The target was the small ribosomal subunit protein uS17: MNKNEKMVRSLMGTVVSNKMNDTVVVRVERRVKHPKYGKFIKRSTKIHAHDKGNEGQIGDIVTIRECRPISKTKSWTLVKINERAEKVE

The starting binder was a nanobody, numbered sequentially like the target rather than by an antibody scheme: EVQLVESGGGVVQPGGSLRLSCAASGFTLSIVTNYWYRQAAGIERELIASITDSGTAYYVKSVKGRFTISRDNSENTMYLQMNSLRAEDTGLYYCATLTYTPDPDYFLAHWGQGTLVTVSS

Backbone model:
């Protein structure tokens, strides 16, 4: 790991699914070095985040935060809906 | 080699404005979403804003309407225009890009050194 790399405890991403009870799926993009070609490319990762009451809607821009796992695995929770899918500029 | 350099921090009075810069090298900023975080002393870094590869910007509620993120692709630099600054905006401001991890269960970011913003009367 590089000296300037540190773990991230909060992320912003787009809700892509809310079909599961109390769970949203959030898409987050990251820069990765292609293992074969060596150039940096975009990769999307889907994160399952706790969302009591399914308040997140597909297309919402949300902040998720790492939380203490209830089931012993690392988990994320929805903290805030920053922008609803019906945004206006 | 990926490098992010923040600049533009300083001391301002409440209600004042600052413009932060994040100059990137070793990758093209516009290929992914990039972020601004801030950190007050003794507190974990707080995500405040993002700008997508297409240039669409998003903000947390506490800064929405006061801060504007933008990007100049020809300079490979993103900016944070901060207006109507408040004492609670004091902290180190970092730009960040998410990076590859071999373990898909957590995320790493490549961070700059931070630029200090102090809002005081």
């Amino acid at each position: 790991m590089n000296k300037n790399e540190k773990m991230v405890r909060s992320l912003m991403g787009t809700v892509v699914s809310n079909k599961m009870n109390d769970t949203v799926v959030v898409r987050v993009e990251r820069r990765v070095k292609h293992p074969k070609y060596g150039k940096f490319i975009k990769r999307s990762t889907k994160i399952h985040a706790h969302d009591k009451g399914n308040e997140g809607q597909i297309g919402d821009i949300v902040t998720i935060r790492e939380c203490r796992p209830i089931s012993k695995t690392k988990s994320w929770t929805l903290v805030k809906i920053n922008e609803r899918a019906e945004k206006v500029e | 080699e990926v490098q992010l350099v923040e600049s533009g921090g300083g001391v301002v009075q409440p209600g004042g404005s600052l413009r932060l810069s994040c100059a990137a090298s070793g990758f093209t900023l516009s290929i992914v979403t990039n972020y601004w975080y801030r950190q007050a002393a003794g507190i974990e870094r707080e995500l405040i804003a993002s700008i997508t590869d297409s240039g669409t910007a998003y903000y947390v509620k506490s800064v929405k309407g006061r801060f504007t993120i933008s990007r100049d692709n020809s300079e490979n630099t993103m900016y944070l225009q901060m207006n109507s600054l408040r004492a609670e905006d004091t902290g180190l401001y970092y730009c960040a890009t998410l990076t590859y991890t071999p373990d898909p269960d957590y995320f790493l970011a490549h961070w700059g050194q931070g630029t200090l913003v102090t809002v005081s009367s």

The site combined the target's N-terminal segment with a face of its β-strands, where nonpolar side chains lay among lysines and arginines. The binder's CDR3 made backbone hydrogen bonds with target K6, V8 and R31 and set L98 and F107 against target V8, L11 and R30. CDR1 lay over target E29, R31, F40 and K42, while CDR2 and the framework extended the interface to target M12 and I61. All structures and binding outcomes described here were computed, and none was measured. Each variant was compared with the incumbent, the best design up to that point.

The binder with Y35V, in CDR1, was predicted to underperform the starting design by a wide margin. The tyrosine had only grazed target M12, V28 and E29, yet with valine the binder could not be placed reliably. Such light contacts did not explain the loss, though the ring may have supported the binder's own surface.

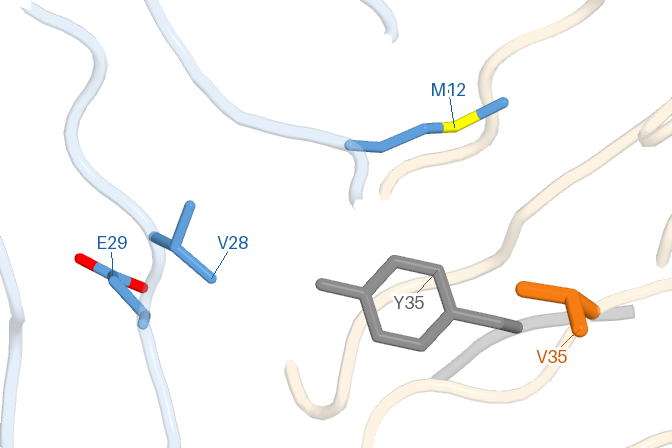
Y35V beside target M12, V28 and E29, with the old side chain in gray, the new one in orange and target residues in blue. Only one of the repeated predictions is pictured each time, with dashes for its possible hydrogen bonds; some don't hold up in repeat predictions, and the text doesn't count them.

When the binder carried L98G and Y106L, both in CDR3, its predicted affinity fell steeply. L98 had rested against target V8, L11 and R30, and Y106 against target M7; the variant had no dependable pose. Glycine probably removed nonpolar packing and loosened a backbone bonded to target R31, but the two substitutions were not separated.

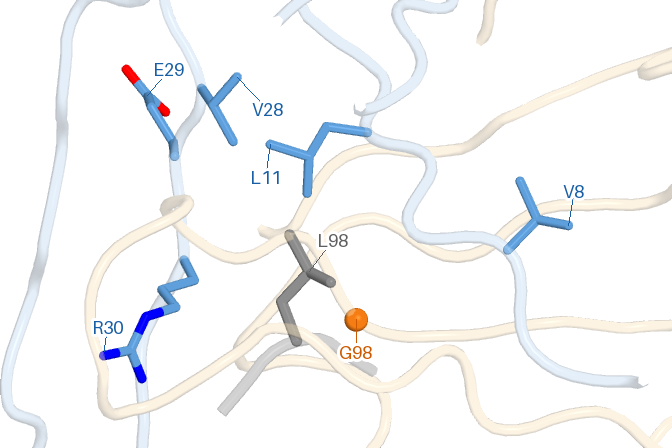
L98G among target V8, L11, V28, E29 and R30.

Following A109E in CDR3, the target was expected to be bound less well than by the incumbent. The alanine had paired backbone to backbone with target K6, whereas the variant's placement was uncertain. A nearby lysine might seem to invite glutamate, but closely paired backbones may have left little room for a longer side chain.

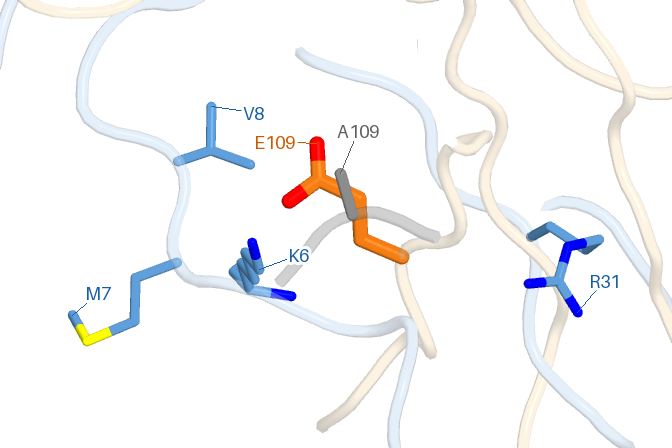
A109E, laid onto the earlier design's pose, near target K6, M7, V8 and R31.

The computed verdict on Y35F with F107G was greatly reduced binding, and no credible complex emerged. Position 35 gave up only a hydroxyl, while position 107 lost a ring that had nestled among target V8, L11, R30, T45, I47 and W76. Emptying that largely nonpolar pocket was the likelier cause, although the pair could not establish it.

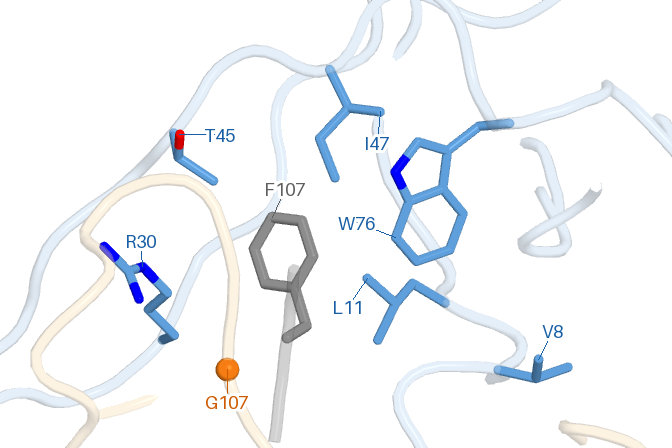
F107G among target V8, L11, R30, T45, I47 and W76.

Carrying I31V and A109M, the binder was severely impaired in predicted binding. I31 in CDR1 had leaned on target F40, and A109 had bonded to the backbone of target K6. The variant's contacts could not be assigned with confidence. Crowding at 109 would agree with the glutamate result, but reduced packing at 31 could also have contributed.

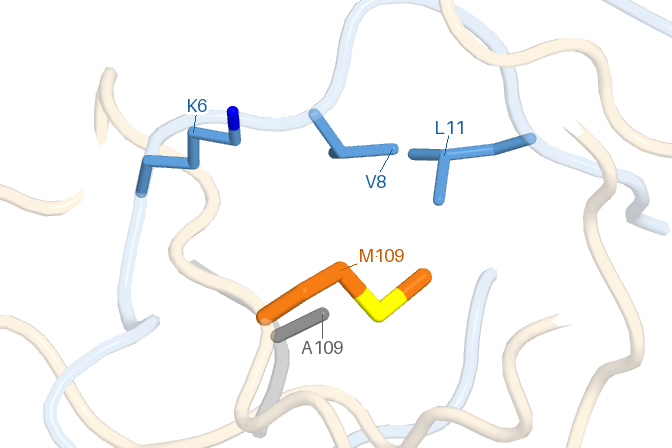
A109M near target K6, V8 and L11.

The binder with T97D and Y100E, both in CDR3, was predicted to outbind the incumbent and replaced it. T97 had scarcely reached target R31, whereas aspartate lay against it and formed a salt bridge. E100 preserved the tyrosine's backbone bond to target R31 and its contact with target V32. The new charge pair offered a plausible explanation, though either substitution could have helped on this basic surface.

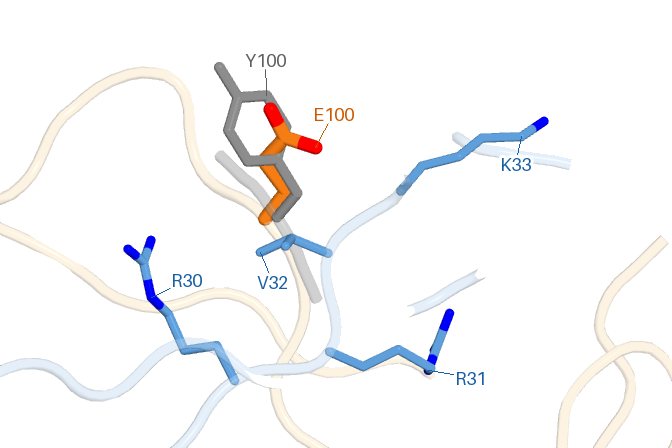
Y100E alongside target R30, R31, V32 and K33.

When Y58F in CDR2 and L108I in CDR3 were added, predicted affinity held about steady, and neither was retained. Phenylalanine met target M12, I61 and E83 as tyrosine had, suggesting that the hydroxyl mattered little. Isoleucine kept the leucine's contacts with target E5, K6 and M7 and also reached M1, without evident benefit.

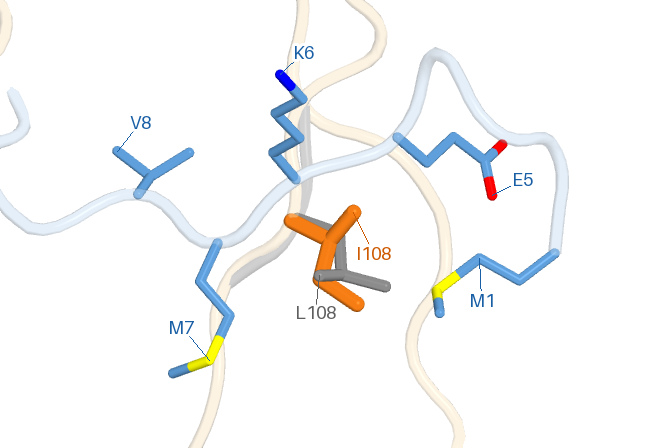
L108I beside target M1, E5, K6, M7 and V8.

Following T99E in CDR3, the target was expected to be bound better, and the substitution was carried forward. Threonine had hydrogen-bonded to target E5; glutamate instead formed a salt bridge with target K6. The binder's R45 also no longer sat close to that lysine, so the gain probably reflected both added attraction and relieved repulsion.

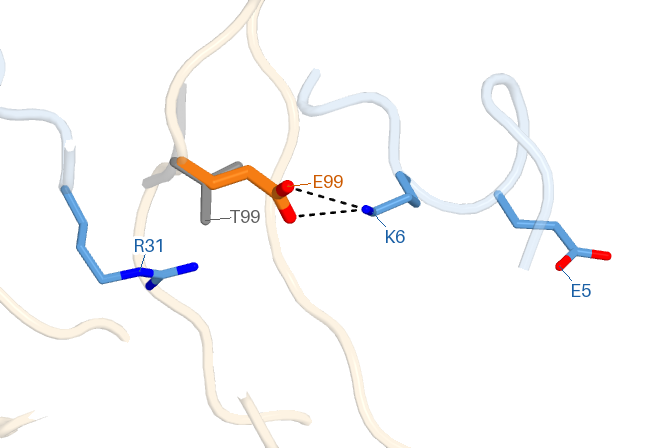
T99E near target E5, K6 and R31.

The computed verdict on V32Y with A109M was sharply reduced binding. The binder's V32, in CDR1, had fitted against target R31 and K42, and A109 had paired with target K6. With both enlarged, no trustworthy pose was found. Crowding was plausible at either position, and since methionine was again accompanied by another change, its share remained unknown.

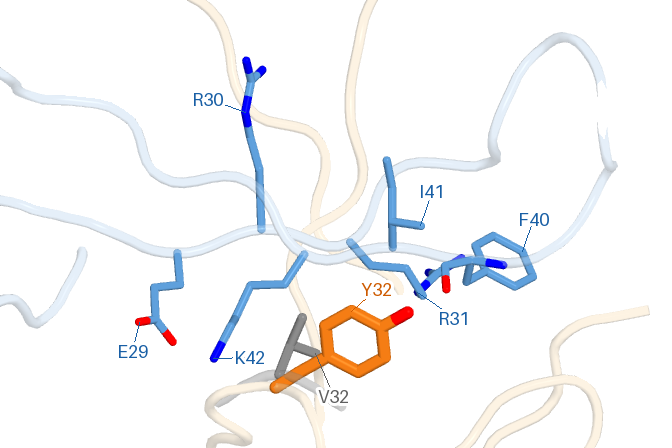
Binder V32Y among target E29, R30, R31, F40, I41 and K42.

Carrying S50E in CDR2, the binder was impaired in predicted binding relative to the incumbent. Serine had just brushed target M12. Glutamate pressed against it, and a salt bridge appeared between binder E44 and target R9, but binder T33 and L98 lost contacts around target V28 and E29. A longer, charged group beside methionine may have shifted the binder off that strand.

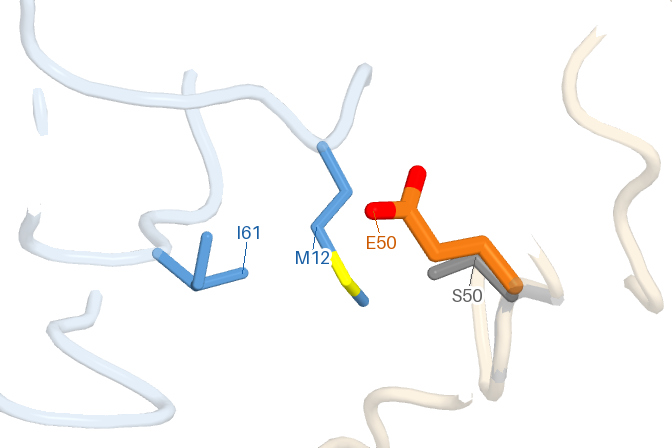
S50E beside target M12 and I61.

The binder with I31Y and L98Q was predicted to fall far short of the incumbent and could not be positioned with confidence. I31 had touched target F40 and I41, while L98 had covered target V8, L11 and V28 through R30. Polar glutamine probably suited that patch poorly, consistent with the earlier variant containing glycine there, but the bulky tyrosine could have shared the blame.

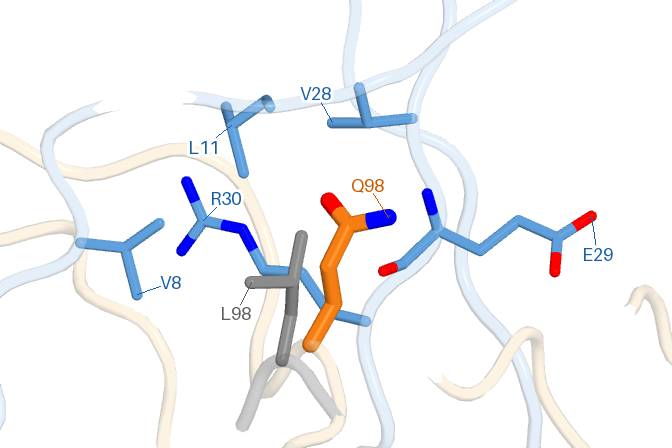
L98Q, laid onto the earlier design's pose, among target V8, L11, V28, E29 and R30.

When the binder carried S50G and Y106W, its predicted affinity fell. Glycine, like serine, hardly met target M12. Tryptophan kept the tyrosine's contact with target K3 and gained a backbone hydrogen bond to target R30, but left M7, while binder F107 lost its packing against target V8. The larger ring may have displaced the loop, although an effect of glycine on CDR2 could not be excluded.

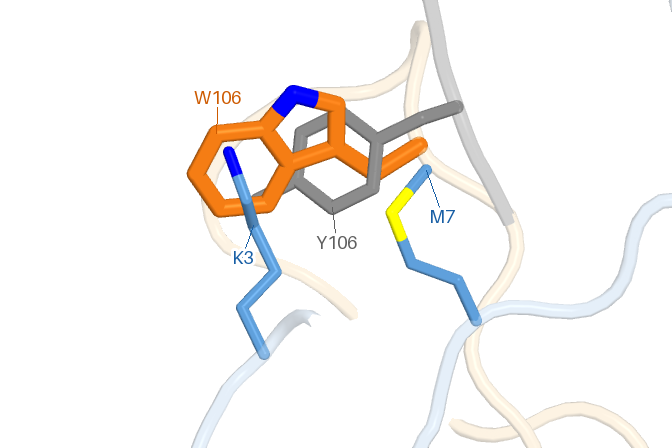
Y106W near target K3 and M7.

Following T33Y in CDR1, the target was expected to be bound more weakly. Threonine had held target E29 through both backbone and side-chain hydrogen bonds. Tyrosine merely lay against E29 and bonded to target T14 instead. Its hydroxyl apparently reached too far to do the work of the shorter residue, and the new bond did not compensate.

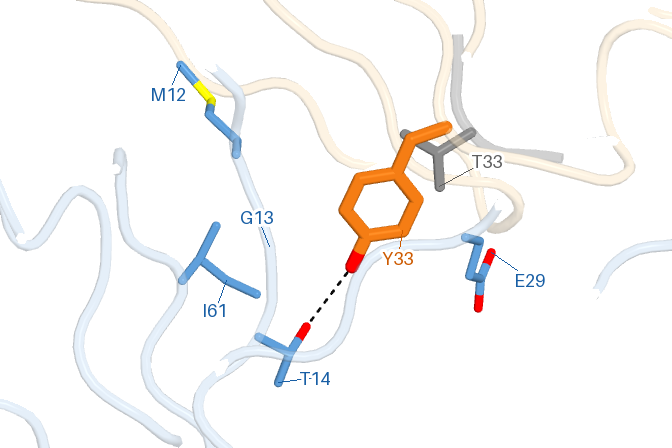
T33Y among target M12, G13, T14, E29 and I61.

The computed verdict on F107E was much reduced binding. Glutamate formed a salt bridge with target R30 and still touched W76, but gave up the ring's packing against target V8, L11, V28, T45 and I47, along with the backbone bond to V8. This substitution isolated the importance of F107: a charge pair was evidently poor compensation for a filled hydrophobic pocket.

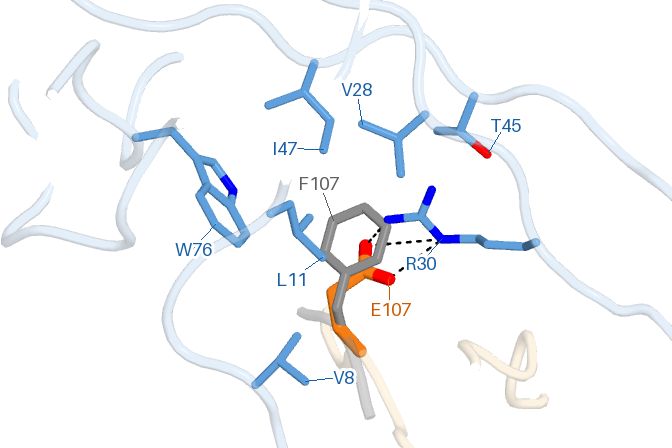
F107E among target V8, L11, V28, R30, T45, I47 and W76.

Carrying H110D in CDR3, the binder was greatly improved in predicted binding and became the incumbent. Histidine had lacked a persistent partner, whereas aspartate joined E99 in pairing with target K6. Binder Y35 also settled against target M12, and W111 against target V8. An otherwise idle position had apparently supplied electrostatic attraction at no cost in packing.

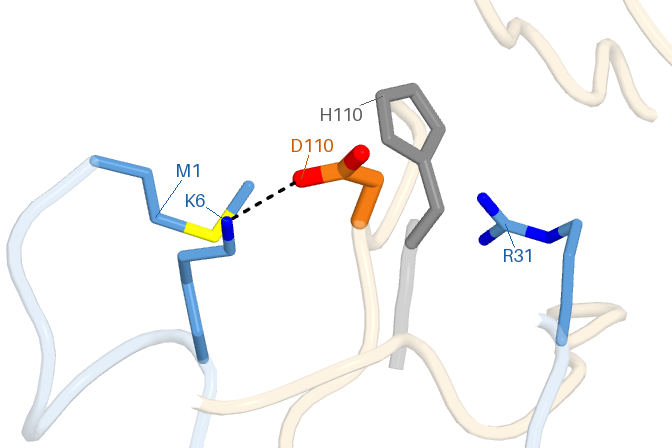
H110D near target M1, K6 and R31.

The binder with S50W was predicted to underperform this incumbent severely. Serine by then sat against target M12. Tryptophan kept that contact and reached target N82, but binder L47 lost its packing with M12, and binder Y35 its hydrogen bond to the M12 backbone. As with glutamate, a larger residue at 50 seemed to gain contact at its neighbours' expense.

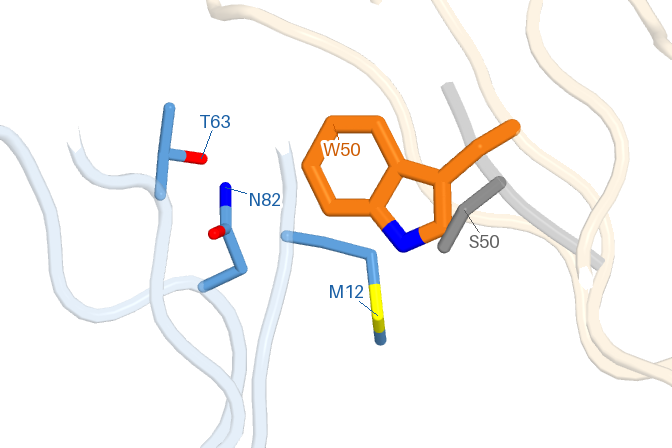
S50W beside target M12, T63 and N82.

When the binder carried D97R, its predicted affinity dropped sharply. The salt bridge to target R31 disappeared, and the new arginine found no stable partner. Binder V2 and F27 also lost contact with R31, and V2 with target F40. Repulsion between the arginines, perhaps aided by bulk, probably opened this edge of the interface.

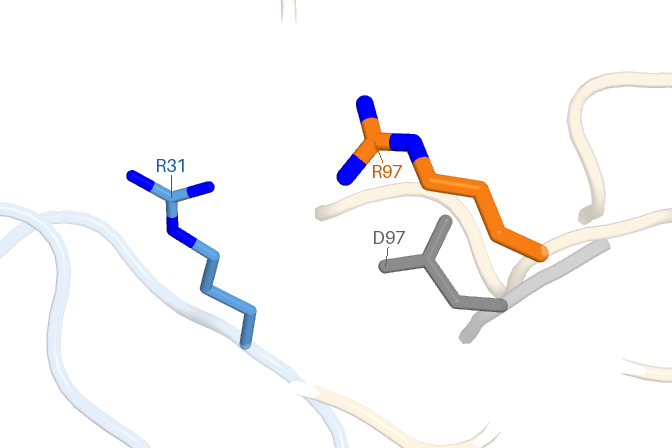
D97R beside target R31.

The best design overall combined T97D, T99E, Y100E and H110D, and was predicted, with a confidently modelled interface, to bind far better than the start: EVQLVESGGGVVQPGGSLRLSCAASGFTLSIVTNYWYRQAAGIERELIASITDSGTAYYVKSVKGRFTISRDNSENTMYLQMNSLRAEDTGLYYCADLEETPDPDYFLADWGQGTLVTVSS

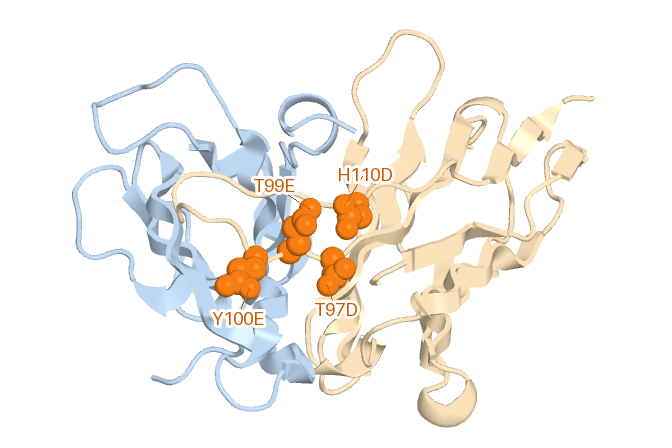
The whole final complex, with the target in pale blue, the binder in pale orange and side chains that differ from the start as orange spheres.

Against this target, the predictions favored a CDR3 with a hydrophobic centre and acidic surroundings. The centre was an aromatic F107 in the pocket lined by target V8, L11, V28, I47 and W76, probably assisted by a nonpolar L98, which was never changed alone. Backbone bonds to target K6, V8 and R31 aligned the loop. Around it, D97 paired with target R31, and E99 and D110 with target K6. Glutamate was accommodated at 100, though its own contribution was not isolated.

Elsewhere on the binder, the predictions favored tyrosine at 35, a short hydrogen-bonding threonine at 33 facing target E29, and small residues at 50 and 109, namely serine and alanine. Conservative changes at 58 and 108 were tolerated together. The features to avoid were positive charge at 97, added bulk at 33, 50 or 109, and loss of the ring at 35 or 107. Acidic side chains were favored where they could meet a basic target residue while sparing the existing packing, and were disfavored at 50, 107 and 109.